# Fitting a helical minibinder to ribosomal protein uL5

How does a small helical protein grip a surface that mixes greasy side chains, exposed backbone and charged groups? It has to cover the nonpolar patches while leaving polar atoms with either water or a new partner. That is the problem posed by large ribosomal subunit protein uL5 from Clostridium botulinum, at a site spanning strands, loops and helices. All structures here are computed, and every verdict reflects a predicted interface rather than a measured affinity.

Target sequence: MMPRLQEKYEKEVVSALMDKFGYKNIMEVPKLEKIVINMGVGEAKENQKSLEAAVEDLAKITGQKPILTKAKKSVANFKIREDMPLGCKVTLRKQNMYEFADKLINVALPRVRDFSGVSSKSFDGRGNYAIGIKEQLIFPEIEFDKIDKIRGMDIIFVTTAKTDEEARELLRFLGMPFAR

Starting binder, 73 residues: DAWAAFRDLSEEERREALRLFAELQAGFALLAERGTREEFRRHLTAQLRFLEEGDAADFEEGIRVVRDFKRRQ

The predicted pose of the binder on its target:
């Protein structure tokens, strides 16, 4: 069964983007490419168990097994050694991508305390958008009783849009609750 | 075994690595709320490159953006 948000993209959002930007070829229409999610652990008390807990939280939230985030080469200025694990990440594509986006937009974000929208300016000039989540608890898969601590996570939407404006409208049509 | 590399680190190295990554992670929310557009763009570009390629220079750049922002405050 096709994810609800993927169906919305195909049946409604493509047409809306074509109307707004005047694309002549459907191949020009921006789409989500992937969602990259990163969860770090970094208080002075943290250890391997904390990193393992973050991996478990991220796996529950996304339904996909995370990998450890590592530096490929040492960084002398920050004393980061080659292959040093720094956190965990997952890259979501296709159906898993749309399922996560739907959950984030329609289930998790509304649970943020005093939620007033996400930034409309957090783009990189290349069609990519990122938001930071302060508490993994906003996701329904996370049980307060079973977590070792509250953790934040960074969520990066990678799109095929060539400009921030096109990427913003893509996300807006998908339901992203931008602040005014 | 990815965990083998983690277990081979000293306790100090593990603490430092985790602290630095948390600093990088906190940067999105902080810069989105209070940073300039250019600071956020630099940070996002660096972090995405690091997450995709693992180049430590991109990690260092991401941290530098956050630290430079904090010094301006």
């Amino acid at each position: 069964m096709m994810p609800r948000l993927q169906e919305k993209y195909e049946k409604e959002v493509v047409s809306a983007l074509m109307d707004k930007f005047g694309y002549k070829n459907i191949m020009e229409v921006p789409k989500l490419e992937k969602i990259v999610i990163n969860m770090g652990v970094g208080e002075a008390k943290e250890n391997q168990k904390s990193l393992e807990a973050a991996v478990e939280d991220l796996a529950k939230i996304t339904g996909q097994k995370p990998i450890l985030t590592k530096a490929k080469k040492s960084v002398a200025n920050f004393k980061i050694r080659e292959d040093m694990p720094l956190g965990c990440k997952v890259t979501l594509r296709k159906q898993n991508m749309y399922e996560f986006a739907d959950k984030l937009i329609n289930v998790a974000l509304p649970r943020v305390r005093d939620f007033s929208g996400v930034s409309s300016k957090s783009f990189d000039g290349r069609g990519n958008y990122a938001i930071g989540i302060k508490e993994q608890l906003i996701f329904p898969e996370i049980e307060f009783d079973k977590i070792d601590k509250i953790r934040g996570m960074d969520i990066i939407f990678v799109t095929t849009a060539k400009t921030d404006e096109e990427a913003r409208e893509l996300l807006r049509f998908l339901g992203m609750p931008f602040a005014r | 075994d990815a965990w083998a590399a983690f277990r081979d680190l000293s306790e100090e190295e593990r603490r430092e690595a985790l602290r630095l990554f948390a600093e990088l992670q906190a940067g999105f929310a902080l810069l989105a709320e209070r940073g300039t557009r250019e600071e956020f763009r630099r940070h996002l570009t660096a972090q995405l490159r690091f997450l995709e390629e693992g180049d430590a220079a991109d990690f260092e750049e991401g941290i530098r953006v956050v630290r430079d922002f904090k010094r301006r405050q």

Each round mutates the reference, meaning the best binder so far, and is judged against it.

## The binder's helices against the target's loops

What follows from L18M in binder helix 2? It is predicted to be tolerated, and the reference stays. Leucine lies against target V41 and N47, and methionine keeps both while reaching A44. Either nonpolar side chain seems to fit, with no evident reward for the extra reach.

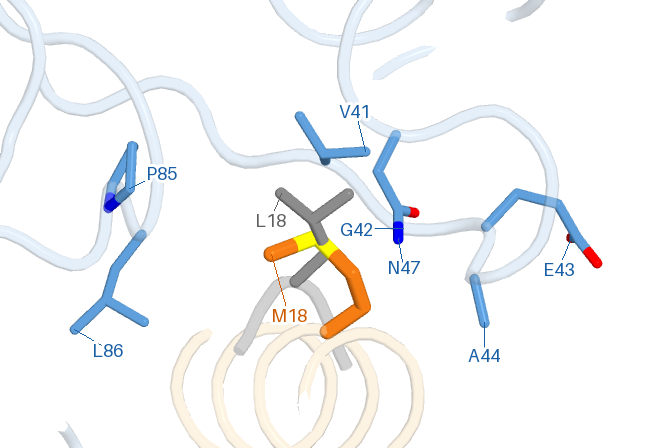
L18M near target V41, A44 and N47, with the old side chain gray, the new one orange and target residues blue. Here and below, any dashes link polar atoms that lie close in one sampled model; the discussion ignores those that don't recur across predictions.

How does E60R, a charge reversal in helix 4, fare? It probably scores below the reference and is dropped. Both side chains rest on target V75 and F78, but only glutamate hydrogen-bonds to N77. Losing that bond may explain the result, since an arginine side chain cannot stand in as an acceptor.

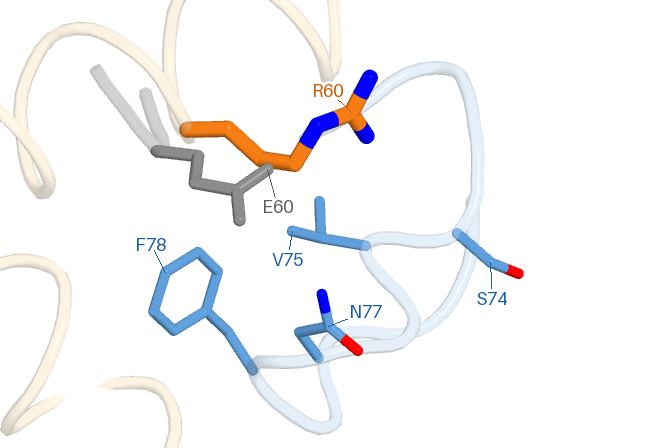
E60R beside target V75, N77 and F78.

What happens when F21V removes an aromatic ring from helix 2? The variant scores level with the reference and is not kept. Phenylalanine spans target N38, G40, T69, L86 and G87. Valine retains G40 and L86 and meets V41 and G42, so the new packing may offset the old.

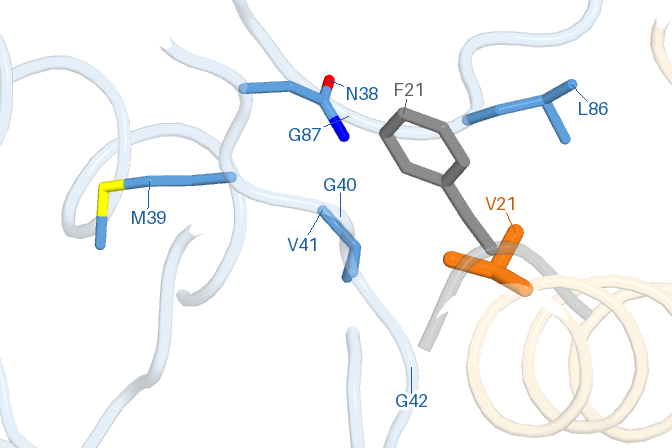
F21V among target N38, G40, V41, G42 and L86.

What is the effect of R41H/G54W, in helix 3 and the loop after it? The pair is predicted to be severely damaging and is discarded. Histidine gives up arginine's salt bridge to target D164, though it hydrogen-bonds to the D124 backbone. Tryptophan spreads over target I67 through K70, but glycine's backbone hydrogen bond to K72 disappears. A bulky residue may prevent the two backbones from pairing, although neither mutation is tested alone.

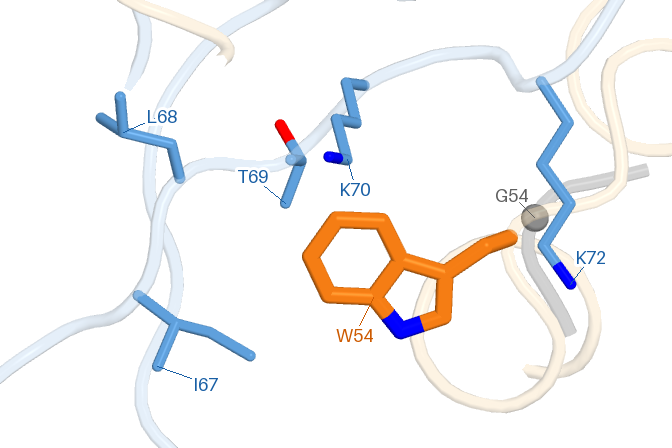
G54W with target I67, L68, T69, K70 and K72.

## Helices 1 and 2 of the binder

Where does W3Y/E13W, spanning helices 1 and 2, rank? It scores about the same as the reference, which stands. Tyrosine covers target Q48, L51, E52 and L68 just as tryptophan does, suggesting that either ring serves. At binder position 13, a salt bridge to target R81 gives way to contact with K79, at no apparent net cost to the pair.

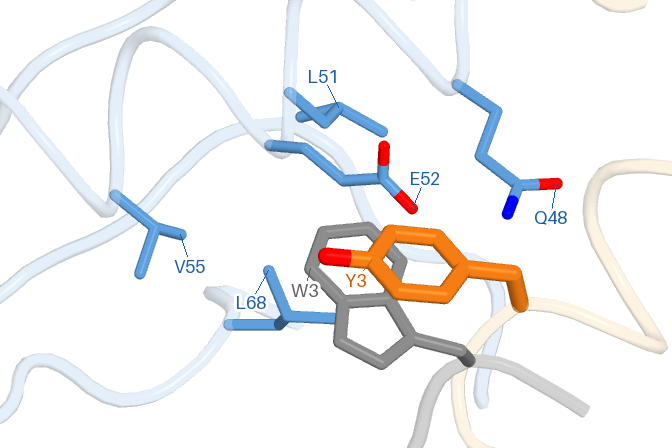
W3Y against target Q48, L51, E52 and L68.

Does R19T in helix 2 alter the prediction? It is predicted to be neutral and is left behind. Arginine and threonine both merely graze target G42, so this position probably contributes little to the interface.

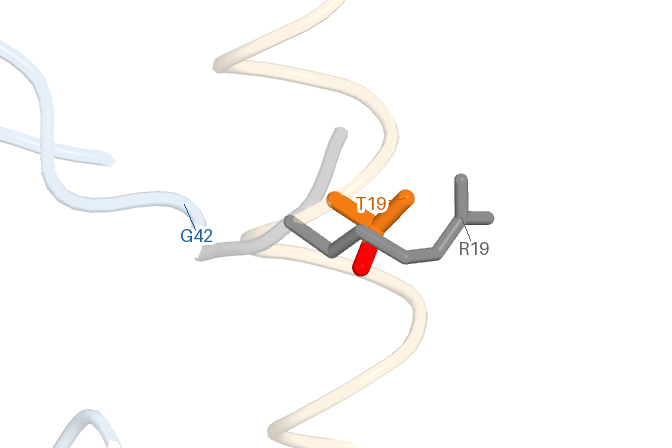
R19T near target G42.

What comes of L20N, which puts a polar amide in helix 2? It is predicted to be tolerated, without displacing the reference. Leucine nestles against target F78 and I80. Asparagine loses I80 but stays on F78 and hydrogen-bonds to its backbone, plausibly an even trade.

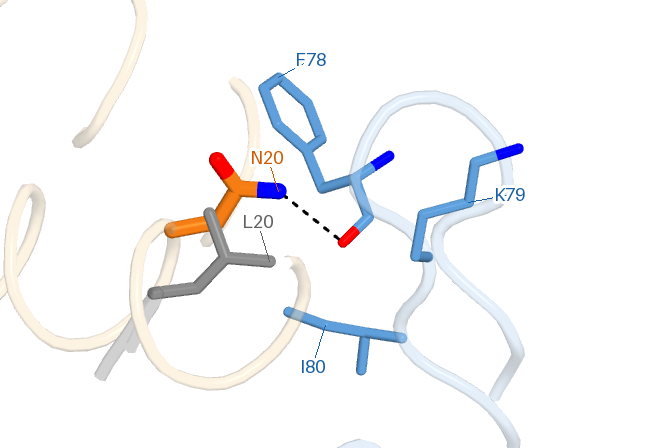
L20N alongside target F78, K79 and I80.

How does A5N in helix 1 compare? It scores on a par with the reference, so alanine stays. Alanine only brushes target D83 and P85, whereas asparagine hydrogen-bonds to the D83 backbone. Such a bond may gain little because it replaces bonds to water.

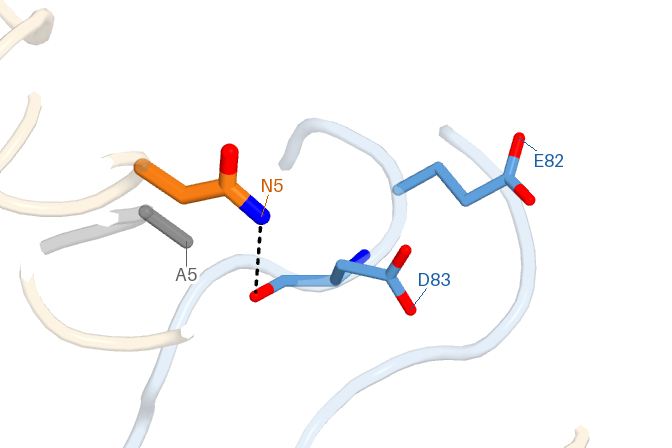
A5N next to target E82 and D83.

What does the charge reversal E16R do in helix 2? It is predicted to boost binding and becomes the reference. Glutamate hardly reaches target F78, while arginine lies along K79. Although both arginine and lysine are positive, their long hydrocarbon stems can touch with the charged tips apart, which may be the benefit here. Binder F28 also picks up target I131 and G132.

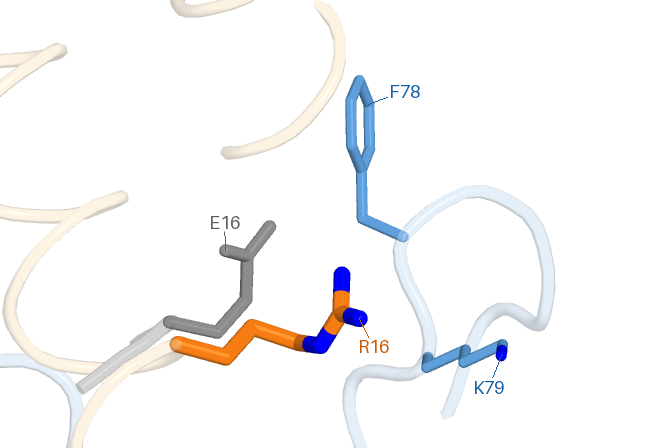
E16R beside target F78 and K79.

With R16 in place, what does L18R/F21Y do to helix 2? The pair scores level with the reference and is not adopted. Binder position 18 leaves target N47 for G42 and E43, bonding to the E43 backbone, and tyrosine hydrogen-bonds to target N38. Meanwhile binder Q25 loses its bond to the backbone of target G40, so gains and losses may cancel.

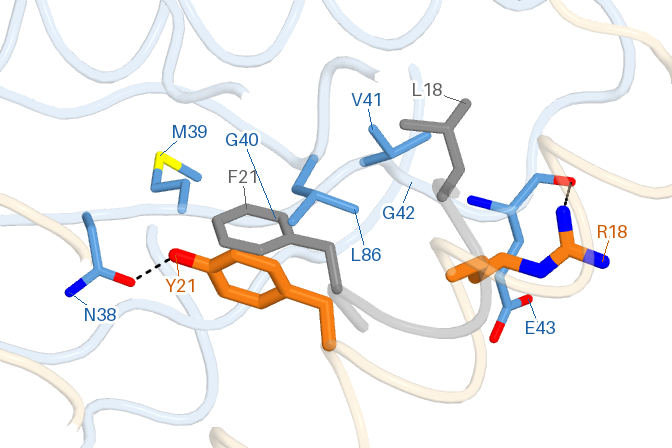
L18R/F21Y among target N38, G40, G42, E43 and L86.

## The binder's loops and helix 4

What is the result of A56P in helix 4? It is predicted to be advantageous and is carried forward. Alanine touches target V75, and the proline ring touches K73 as well. Proline restricts the backbone and often suits the beginning of a helix, so it may also steady the neighbouring binder loop that holds G54.

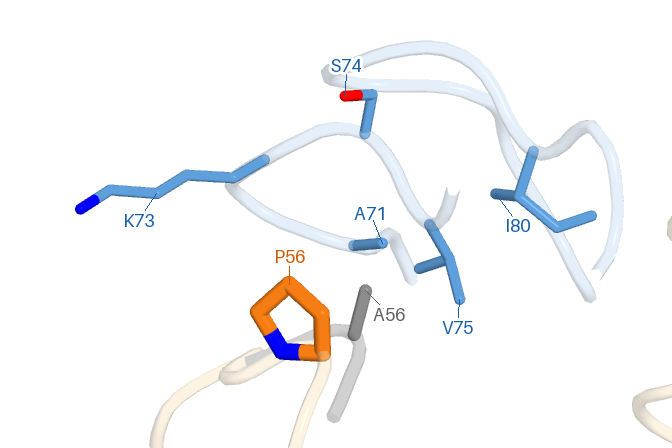
A56P near target K73, S74 and V75.

How does L9A, in the loop between helices 1 and 2, turn out? It scores above the reference and replaces it. Leucine and alanine both contact target M84, so the local contacts do not explain the gain. The smaller residue may let nearby segments resettle: binder F6 and R14 now reach M84 too, and binder A2 swaps contact with target L68 for a backbone hydrogen bond to K70.

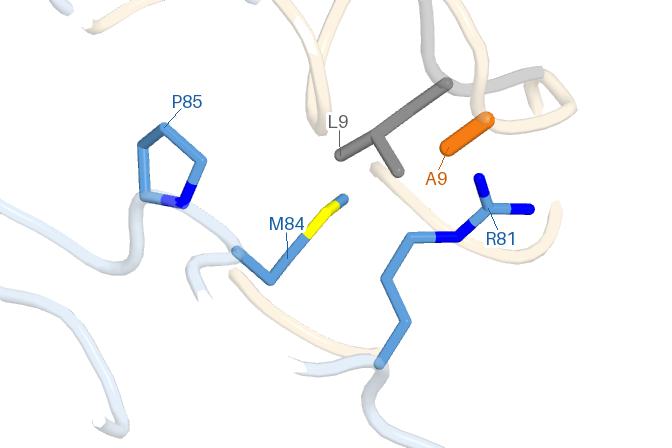
L9A with target R81, M84 and P85.

What about A2P, in the binder's N-terminal loop? It is predicted to be tolerated, and the reference is unchanged. Either residue makes the backbone hydrogen bond to target K70, and the ring finds no additional partner.

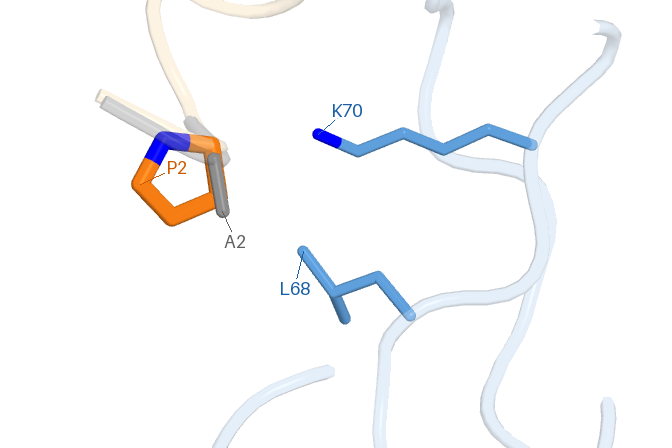
A2P beside target L68 and K70.

## The target's strands and nearby loops

Where does R15E/F28I, both in helix 2, leave the design? The pair is predicted to boost binding and forms the new reference. Arginine only skims target N47, whereas glutamate settles against A44. Isoleucine keeps phenylalanine's contacts with target A130 and D154 and exchanges I156 for I131. Binder Q25 gains a hydrogen bond to target D154, perhaps because a smaller neighbour makes room, but neither mutation can be credited separately.

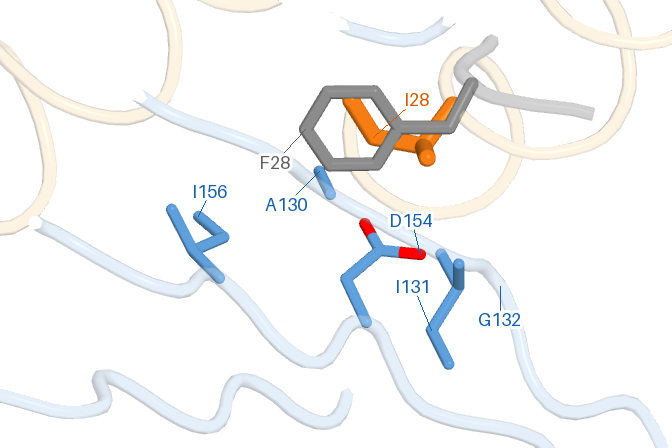
F28I against target A130, I131, D154 and I156.

How does L20R/Q47L, in helices 2 and 3, perform? It scores about even with the reference and is set aside. Arginine gives up leucine's close fit to target F78 and I80, and the new leucine cannot make glutamine's hydrogen bonds to target N38 and D154. Both replacements make only glancing contact, so the local changes do not explain why the prediction holds steady.

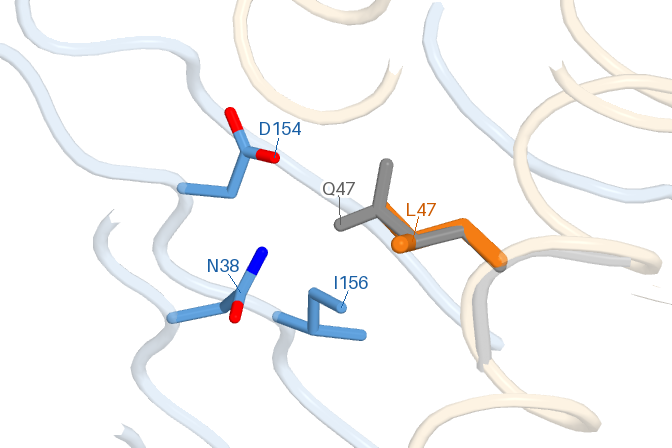
Q47L near target N38, D154 and I156.

## The whole interface

The best design carries L9A/R15E/E16R/F28I/A56P. It scores far above the start, and its interface is predicted with confidence.

Final binder: DAWAAFRDASEEERERALRLFAELQAGIALLAERGTREEFRRHLTAQLRFLEEGDPADFEEGIRVVRDFKRRQ

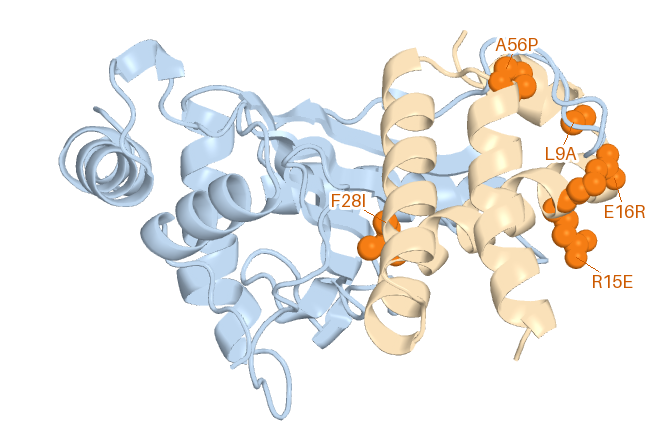
The final complex, with the target pale blue, the binder pale orange and side chains that differ from the start as orange spheres.

The predictions favor a binder that covers several nonpolar patches. Binder I28, L44, L48 and L51 lie across the strands around target V36, A130 and I156. Binder L20, F59 and I63 gather around target F78, while binder W3 and F6 meet the helix bearing target Q48. Several of these positions are never varied, so their importance is inferred from contacts alone. Others allow latitude: methionine serves at binder position 18, asparagine at 20, valine at 21 and, within a pair of mutations, tyrosine at 3.

Around that core, the favored binder has a small alanine at 9, a long arginine at 16 reaching the backbone of target F78 and K79, and a rigid proline at 56. Glutamate at 15 and isoleucine at 28 are favored as a pair.

The predictions argue against combining histidine at 41 with tryptophan at 54, and probably against arginine at 60. They favor keeping binder R41, a glycine at 54 whose backbone pairs with target K72, and a glutamate at 60 that hydrogen-bonds to target N77.